Designing a minibinder against a bacterial metal-dependent hydrolase

Target, a bacterial metal-dependent hydrolase: MITKKQMYTGEIHTFWGNPYRLHVIEQASPPQVWLGDEKTLIMQIQAGMDRDERKVLLEDWYRRQLKKVIPDFISHWEPVLGVHVKEWRVKKMKTRWGSCNIQAQRIWLNLELAQRPPKCLEYIVVHEMTHLLERYHNARFYRLMDSWMPDWRDYKELLK

Starting binder: MSEKELFKDGKEISFKSPNGKLTLSSTVYEKEDGKTVYVVITAENEKGREAALVYKIDKNSVEEYKEALEKAEELEKNFK

Computed backbone of the complex, before any changes:
Amino acid sequence: MITKKQMYTGEIHTFWGNPYRLHVIEQASPPQVWLGDEKTLIMQIQAGMDRDERKVLLEDWYRRQLKKVIPDFISHWEPVLGVHVKEWRVKKMKTRWGSCNIQAQRIWLNLELAQRPPKCLEYIVVHEMTHLLERYHNARFYRLMDSWMPDWRDYKELLK
Amino acid sequence: MSEKELFKDGKEISFKSPNGKLTLSSTVYEKEDGKTVYVVITAENEKGREAALVYKIDKNSVEEYKEALEKAEELEKNFK
């Protein structure tokens, strides 16, 4: 079970590399998730929402947090790398942090990056965008990465 | 390590509400039972406030999906 999480108050959920304590509130109004004070993640639910519904609500919130910052990373790095990203998406991926379809100029970024420090997301964005210049993880790929993100290996290590 | 995933990765559509003041997103999450689908419809206003509707529907019911989208329009009426 990928999540041993039960979606109860007191449960720890990581966001941007920091632990947050889940606080579940039951109300009639539409469900919401937001950051509260003191490293608290507040989840407002309606009566009868079960674990799976709460999990979907939280995953959707994570996805939205990624979508708020990914465009800024892409627009910053496009001129630096001299490439254009036609399409990007957040995907729940099991075996990798991202992927690049070079022909489509499309990158995918793993939903779980919302749980890691933002620099890790930036690293993966640059990594996948670099594939628009070099398909394979060869000497040229690593020279390109070294030139625009000299510390990229630190973030790769954090993602192991 | 990694555990079984309860949901397949969802398909997502984003659009503006008719009055342009809300950004609406509809994401579909399919449960691994092959029968249950969750539709999450999220509204975000100009101030960054967010609200969501979560609907559990039968995978094969186009009518239930259309109902979920119609109820998302009510968020615009009640969302400041």
């Amino acid at each position: 079970m990928i999540t041993k999480k039960q979606m109860y108050t007191g449960e720890i959920h990581t966001f941007w590399g920091n632990p947050y304590r889940l606080h579940v509130i039951e109300q009639a109004s539409p469900p919401q998730v937001w950051l509260g004070d003191e490293k608290t993640l507040i989840m407002q639910i309606q009566a009868g929402m079960d674990r799976d519904e709460r999990k979907v609500l939280l995953e959707d919130w994570y996805r939205r947090q990624l979508k708020k910052v990914i465009p800024d990373f892409i627009s910053h790095w496009e001129p630096v790398l001299g490439v254009h990203v036609k399409e990007w998406r957040v995907k729940k991926m099991k075996t990798r942090w991202g992927s690049c379809n070079i022909q489509a100029q499309r990158i995918w970024l793993n939903l779980e990056l919302a749980q890691r420090p933002p620099k890790c997301l930036e690293y993966i964005v640059v990594h996948e965008m670099t594939h628009l210049l070099e398909r394979y993880h060869n000497a040229r790929f690593y020279r390109l990465m070294d030139s625009w993100m000299p510390d990229w290996r630190d973030y790769k290590e954090l993602l192991k | 390590m990694s555990e079984k995933e309860l949901f397949k990765d969802g398909k997502e559509i984003s659009f503006k509400s008719p009055n342009g003041k809300l950004t609406l997103s509809s994401t579909v999450y399919e449960k691994e039972d092959g029968k249950t689908v969750y539709v999450v419809i999220t509204a975000e206003n100009e101030k960054g406030r967010e609200a969501a509707l979560v609907y559990k529907i039968d995978k094969n019911s186009v009518e239930e999906y259309k109902e979920a989208l119609e109820k998302a329009e009510e968020l615009e009426k009640n969302f400041k």

All structures and binding outcomes described here are computed predictions, and none has been measured.

1. Problem: The starting binder is our first parent sequence, the design to beat. What do K4I and E5N, in its first helix, accomplish? Solution: The modelled interface is essentially unchanged, and the parent sequence stays. Neither position holds a steady contact with the target before or after, which probably explains why these charges are dispensable. Elsewhere, binder Ala51 takes over from Leu75 in resting against target Pro30.

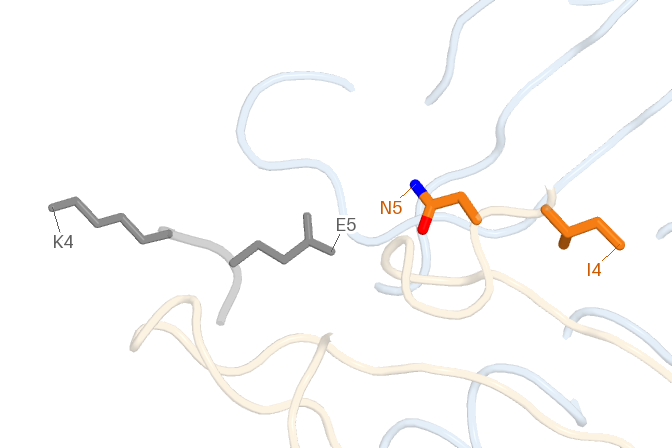
K4I and E5N, with the old binder overlaid on the new pose and no target residue near enough to draw; close-ups show old side chains in gray, new ones in orange and target residues in blue. These views use one predicted model apiece and draw its polar contacts as dashes; some don't hold up in repeat predictions, and the text doesn't count them.

2. Problem: What happens with L6Q in the first helix and T42N in the third strand? Solution: Predicted binding stays about level, and neither edit is kept. Binder Thr42 hydrogen-bonds to target Asp60 and Arg64, whereas Asn42 only leans against Arg64. Binder Gln6, meanwhile, finds a new hydrogen bond to target Lys55, so gain and loss may cancel.

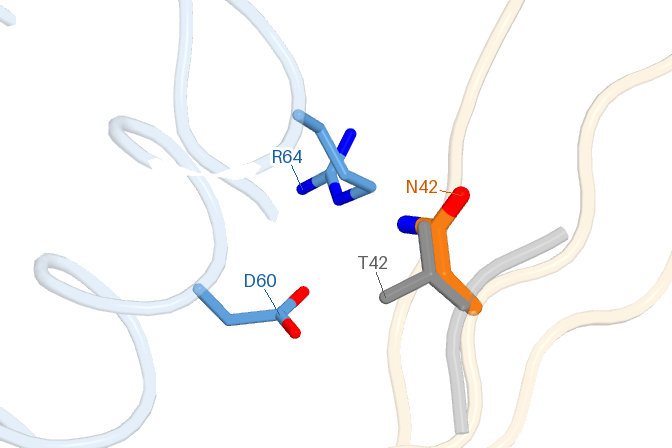
T42N beside target Asp60 and Arg64.

3. Problem: Suppose E5Y in the first helix accompanies Y38E and V40F in the third strand. How does the candidate fare? Solution: The modelled interface deteriorates sharply, and the binder cannot be placed reliably. In the parent sequence, Tyr38 covers target Asp52, Glu53 and Val56, while Val40 fits against target Val56 and Asp60. Glutamate may be repelled by that acidic patch and phenylalanine may be too bulky, but their effects cannot be separated.

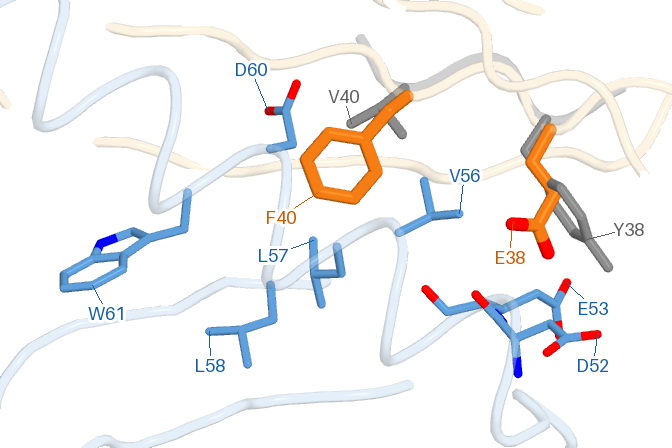
V40F and Y38E overlaid on the earlier pose, with target residues including Asp52, Glu53, Val56 and Asp60.

4. Problem: What about S2D and K4H near the amino terminus, with E12A in the first strand? Solution: Together they are predicted to diminish binding, and the bound arrangement becomes uncertain. Of the replaced residues, only Glu12 steadily engages the target, through packing and a salt bridge with Lys67. Alanine cannot pair with that charge, making it a plausible contributor.

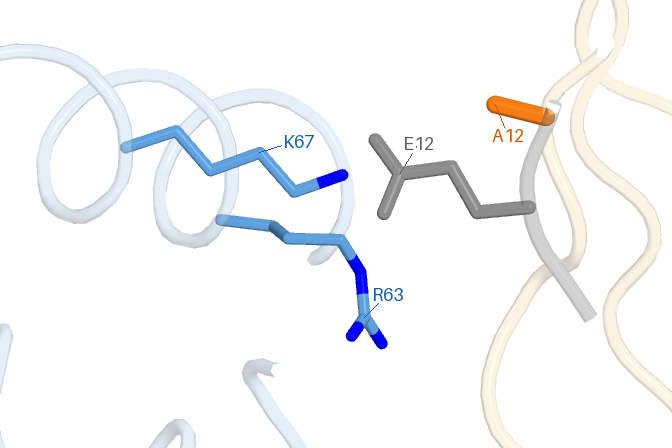
E12A near target Arg63 and Lys67.

5. Problem: What does N78Y do, on its own, in the second helix? Solution: The modelled interface improves greatly, and this candidate becomes the parent sequence. Binder Asn78 has no steady partner, but Tyr78 lies against target Pro30. Aromatic faces pair well with proline rings, which probably accounts for the gain. Binder Tyr29 also gains packing against target Arg63.

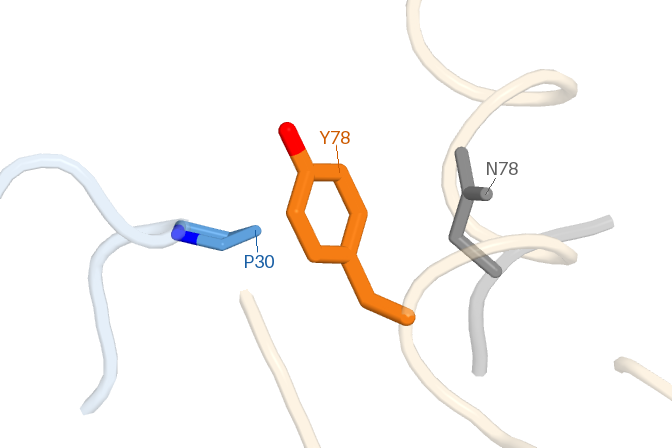
N78Y beside target Pro30.

6. Problem: How does the design respond to V40I and L53V, in the third and fourth strands? Solution: Predicted binding diminishes, so both are dropped. Binder Ile40 keeps target Val56 and Asp60 and also reaches Leu57, while Val53 gives up a faint contact with target Pro30 and Pro31. Despite new packing from binder Glu5 and Phe7, binder Tyr29 loses its hold on target Asp60. The larger isoleucine may be disturbing a neighbour, though neither edit is tested alone.

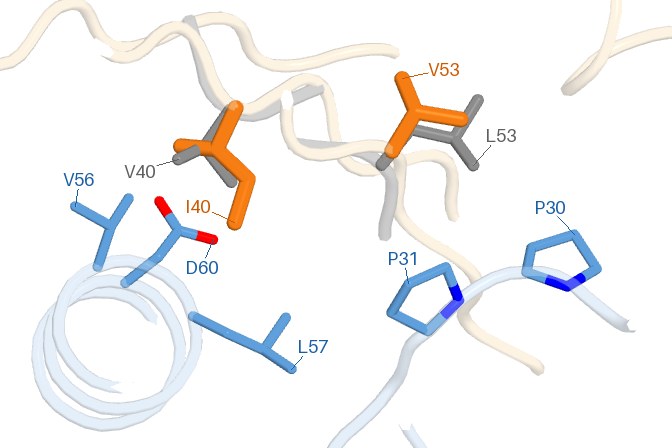
V40I and L53V with target Pro30, Pro31, Val56, Leu57 and Asp60.

7. Problem: Take E50Q in the fourth strand and Y78L in the second helix. What follows? Solution: The modelled interface deteriorates. Neutral Gln50 cannot keep the binder's salt bridge to target Arg64 and merely brushes that residue and Gln32. Binder Leu78 lacks the tyrosine's contact with target Pro30. Either loss could explain the result.

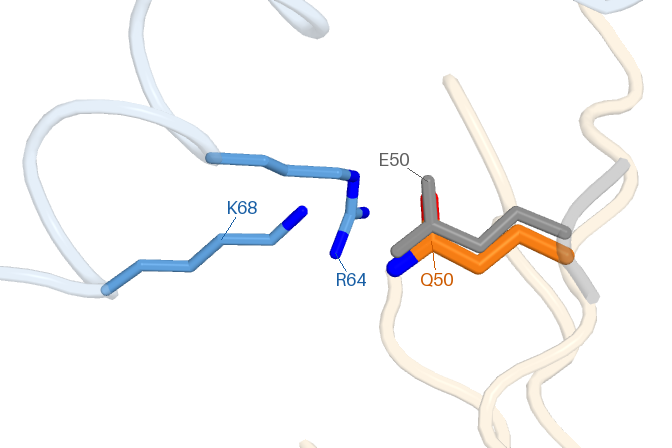
E50Q near target Arg64 and Lys68.

8. Problem: What would you expect from Y38R and L53I in the sheet, plus Y78P in the second helix? Solution: This set is predicted to diminish binding severely, leaving no trustworthy model of the complex. Arginine might seem suited to target Asp52 and Glu53, but it replaces the binder ring that covers them and Val56. Proline removes the ring facing target Pro30 and tends to disrupt helices. The blame cannot be assigned to one edit.

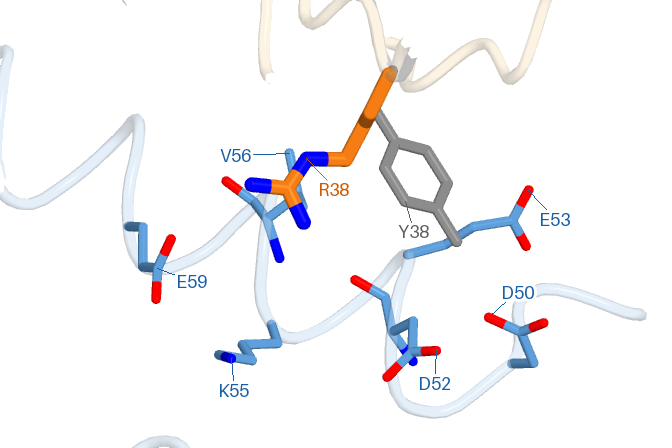
Y38R overlaid on the earlier pose, with target residues including Asp52, Glu53 and Val56.

9. Problem: Where do the strand edits E12Q and L53V lead when combined with Y78N? Solution: The modelled interface deteriorates greatly, and the binder's position is unresolved. Returning to Asn78 undoes the earlier favorable edit beside target Pro30, and binder Gln12 lacks the charge for a salt bridge with target Lys67. These losses may compound each other.

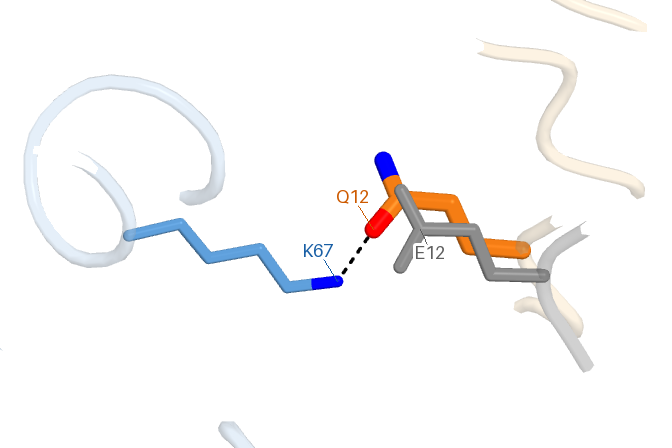
E12Q beside target Lys67.

10. Problem: What comes of S25V in the second strand and L53S in the fourth? Solution: The pair is predicted to boost binding, and both enter the parent sequence. The contacts do not explain why: neither new residue steadily touches the target, and binder Leu53 only grazes target Pro30 and Pro31 beforehand. Valine suits strands, so an effect on the binder's own fold is conceivable.

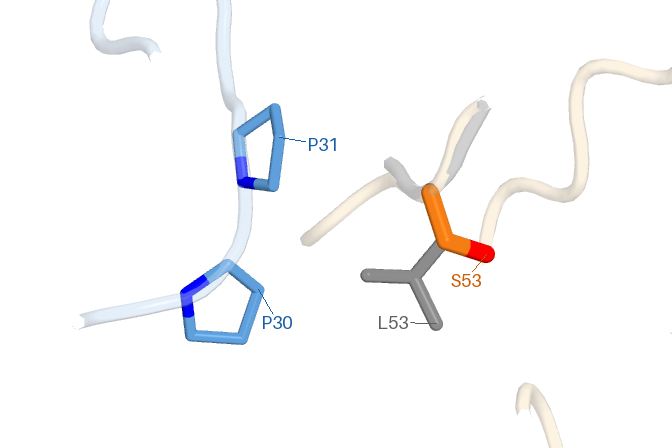
L53S near target Pro30 and Pro31.

11. Problem: How do K11Y in the first strand and E67K in the second helix affect the design? Solution: They diminish predicted binding and are set aside. Neither binder position has a lasting target contact before or after, so the interface offers no direct explanation.

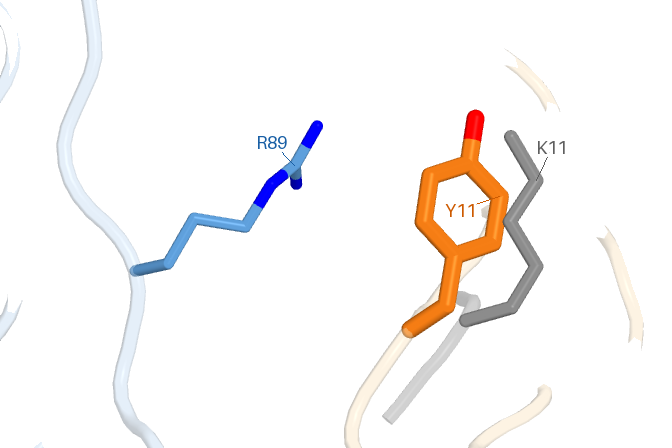
K11Y near target Arg89.

12. Problem: A52S adds a hydroxyl group in the fourth strand. What is its effect? Solution: The modelled interface deteriorates. Binder Ala52 makes a backbone-to-backbone hydrogen bond with target Pro31, whereas Ser52 here only skims target Pro30, Pro31 and Arg64. Binder Val40 and Val54 also lose their packing on target Val56 and Met49, respectively, and binder Thr42 loses its hydrogen bond to target Asp60. This suggests a sheet that sits less snugly in this candidate.

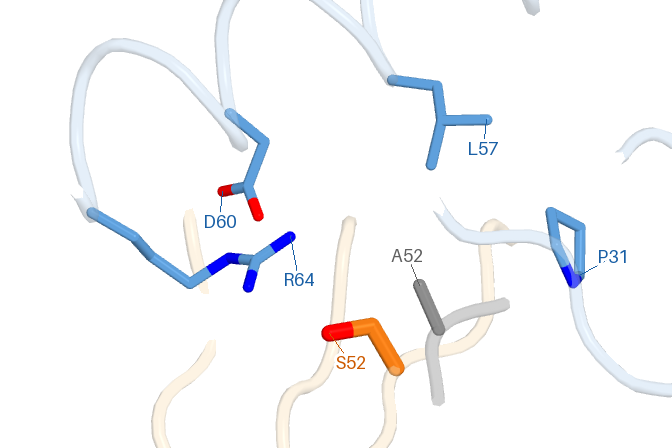
A52S with target Pro31, Leu57, Asp60 and Arg64.

13. Problem: And if the strand edits K11Y, V40A and A52S come together? Solution: Predicted binding diminishes steeply. This time binder Ser52 keeps the backbone bond to target Pro31 and adds a hydrogen bond to Arg64, while binder Tyr11 has no steady partner. Binder Ala40 still meets target Asp60 but no longer reaches Val56. Lost hydrophobic packing may outweigh the added contacts, including those from binder Asp9 to target Arg63, Lys91 and Lys92.

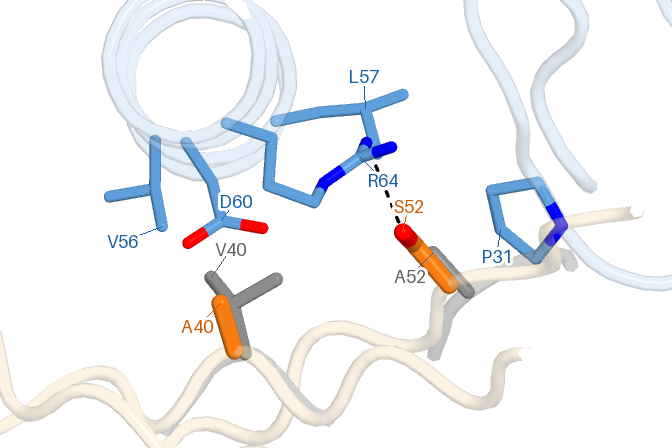
A52S and V40A with target Pro31, Val56, Leu57, Asp60 and Arg64.

14. Problem: Consider Y29N in the second strand with A51T in the fourth. What results? Solution: There is a large deterioration in the modelled interface. Binder Asn29 retains contact with target Val56 and Arg63 but loses the tyrosine's packing and hydrogen bond with Asp60. Binder Thr42 also loses its bond to that aspartate, and Thr51 makes only glancing contact with target Pro30, Pro31 and Gln32. Poorer engagement of Asp60 is a likely cause, although A51T may contribute.

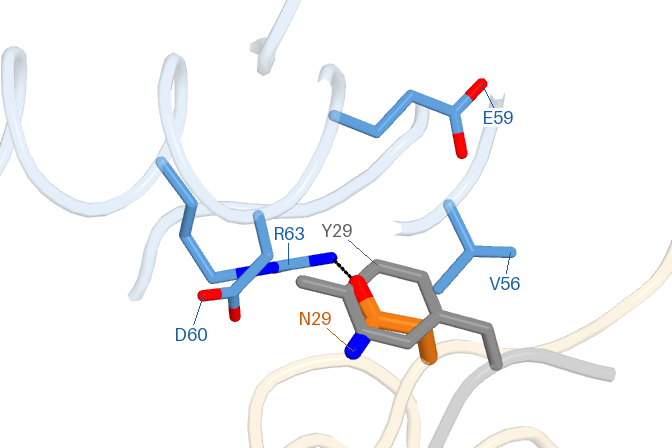
Y29N with target Val56, Glu59, Asp60 and Arg63.

15. Problem: What if the fourth strand receives A51D alone? Solution: This edit is predicted to diminish binding greatly. Binder Asp51 presses against target Pro30 and hydrogen-bonds to Gln32, where alanine hardly touches the target. However, the binder shifts, and its Thr27, Val40 and Leu75 lose their packing against target Arg63, Val56 and Pro30, respectively. The local gains apparently come at the expense of the wider fit.

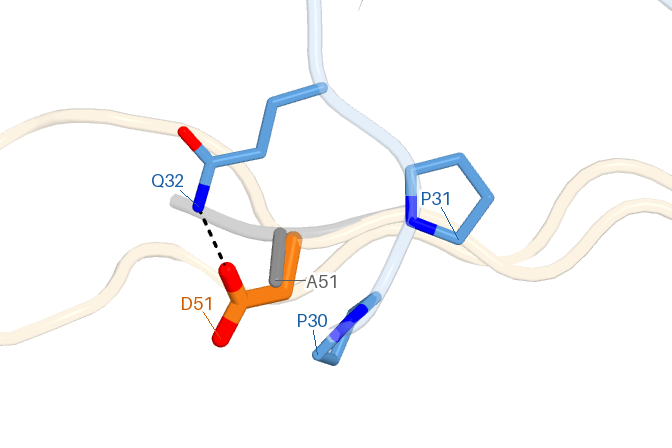
A51D beside target Pro30, Pro31 and Gln32.

16. Problem: How does a candidate with V40P and A51F, both in the sheet, compare? Solution: Its modelled interface deteriorates badly. Binder Pro40 still meets target Val56 and Asp60, and binder Phe51 gains packing against target Pro30 and Gln32, so the contacts alone do not explain it. Proline lacks the backbone NH used in strand pairing and may distort the sheet, while phenylalanine may crowd the target.

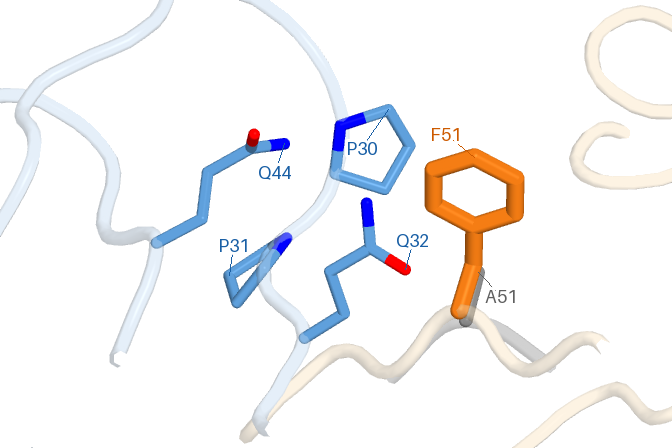
A51F with target Pro30, Pro31, Gln32 and Gln44.

17. Problem: What happens when the loop edit D9H joins the strand edits E12S and A52S? Solution: The modelled interface improves, and all three pass into the parent sequence. Where binder Asp9 only grazes target Lys91, His9 hydrogen-bonds to target Glu59. Binder Ser12 replaces the salt bridge to target Lys67 with a hydrogen bond, and Ser52 preserves the backbone bond to target Pro31. Since A52S alone is unfavorable, the gain presumably comes from its companions or from the combination.

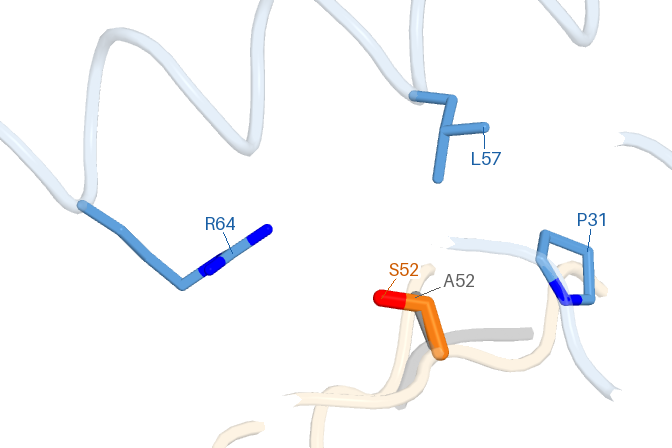
A52S with target Pro31, Leu57 and Arg64.

18. Problem: What do V37I in the third strand and K80Q at the carboxyl terminus bring? Solution: They are predicted to diminish binding, and the parent sequence stands. Neither position steadily contacts the target in either form. Binder Lys31 gains a salt bridge to target Asp52, but binder His9 and Tyr29 both lose touch with target Glu59, which suggests an indirect effect.

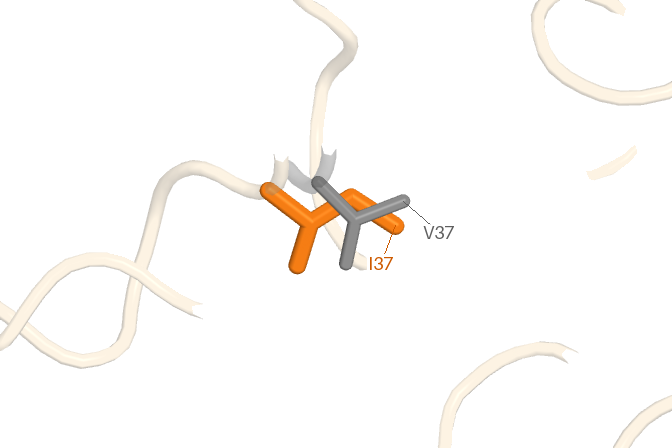
V37I, with no target residue near enough to draw.

The best design overall is candidate 17, which carries D9H, E12S, S25V, A52S, L53S and N78Y. Its interface is confidently modelled, and its predicted binding is far better than that of the starting binder.

Final binder: MSEKELFKHGKSISFKSPNGKLTLVSTVYEKEDGKTVYVVITAENEKGREASSVYKIDKNSVEEYKEALEKAEELEKYFK

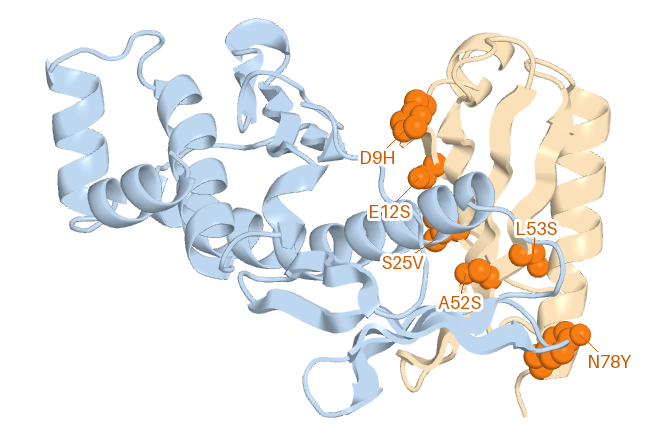
The whole final complex, with the target in pale blue, the binder in pale orange and the side chains that differ from the start as orange spheres.

What, then, does this target want from a binder? The predictions favor a sheet that lays aromatic and compact hydrophobic side chains against the target helix around Val56 and Asp60. Binder Tyr29 packs there while hydrogen-bonding to target Asp60 and Arg63, and binder Tyr38 covers target Asp52, Glu53 and Val56. Valine suits binder position 40, where every candidate with a replacement fares worse, although always with other edits present. Binder Val54 extends the packing to target Met49 and Glu53.

Around this core, the predictions favor complementary polar groups: binder Thr42 for target Asp60, an acidic Glu50 for target Arg64 and Lys68, and hydrogen-bonding side chains at binder positions 9 and 12 for target Glu59 and Lys67. At the target's proline loop, they favor a backbone hydrogen bond from a small residue at binder position 52 to Pro31, with binder Leu75 and Tyr78 against Pro30. That tyrosine is the only gain traced to a single edit.

The predictions argue against stripping the aromatic rings from binder positions 29, 38 and 78, placing a larger or charged residue at position 51, and putting proline into a strand or helix. Added contacts are a poor bargain in these models when they loosen the packing already in place.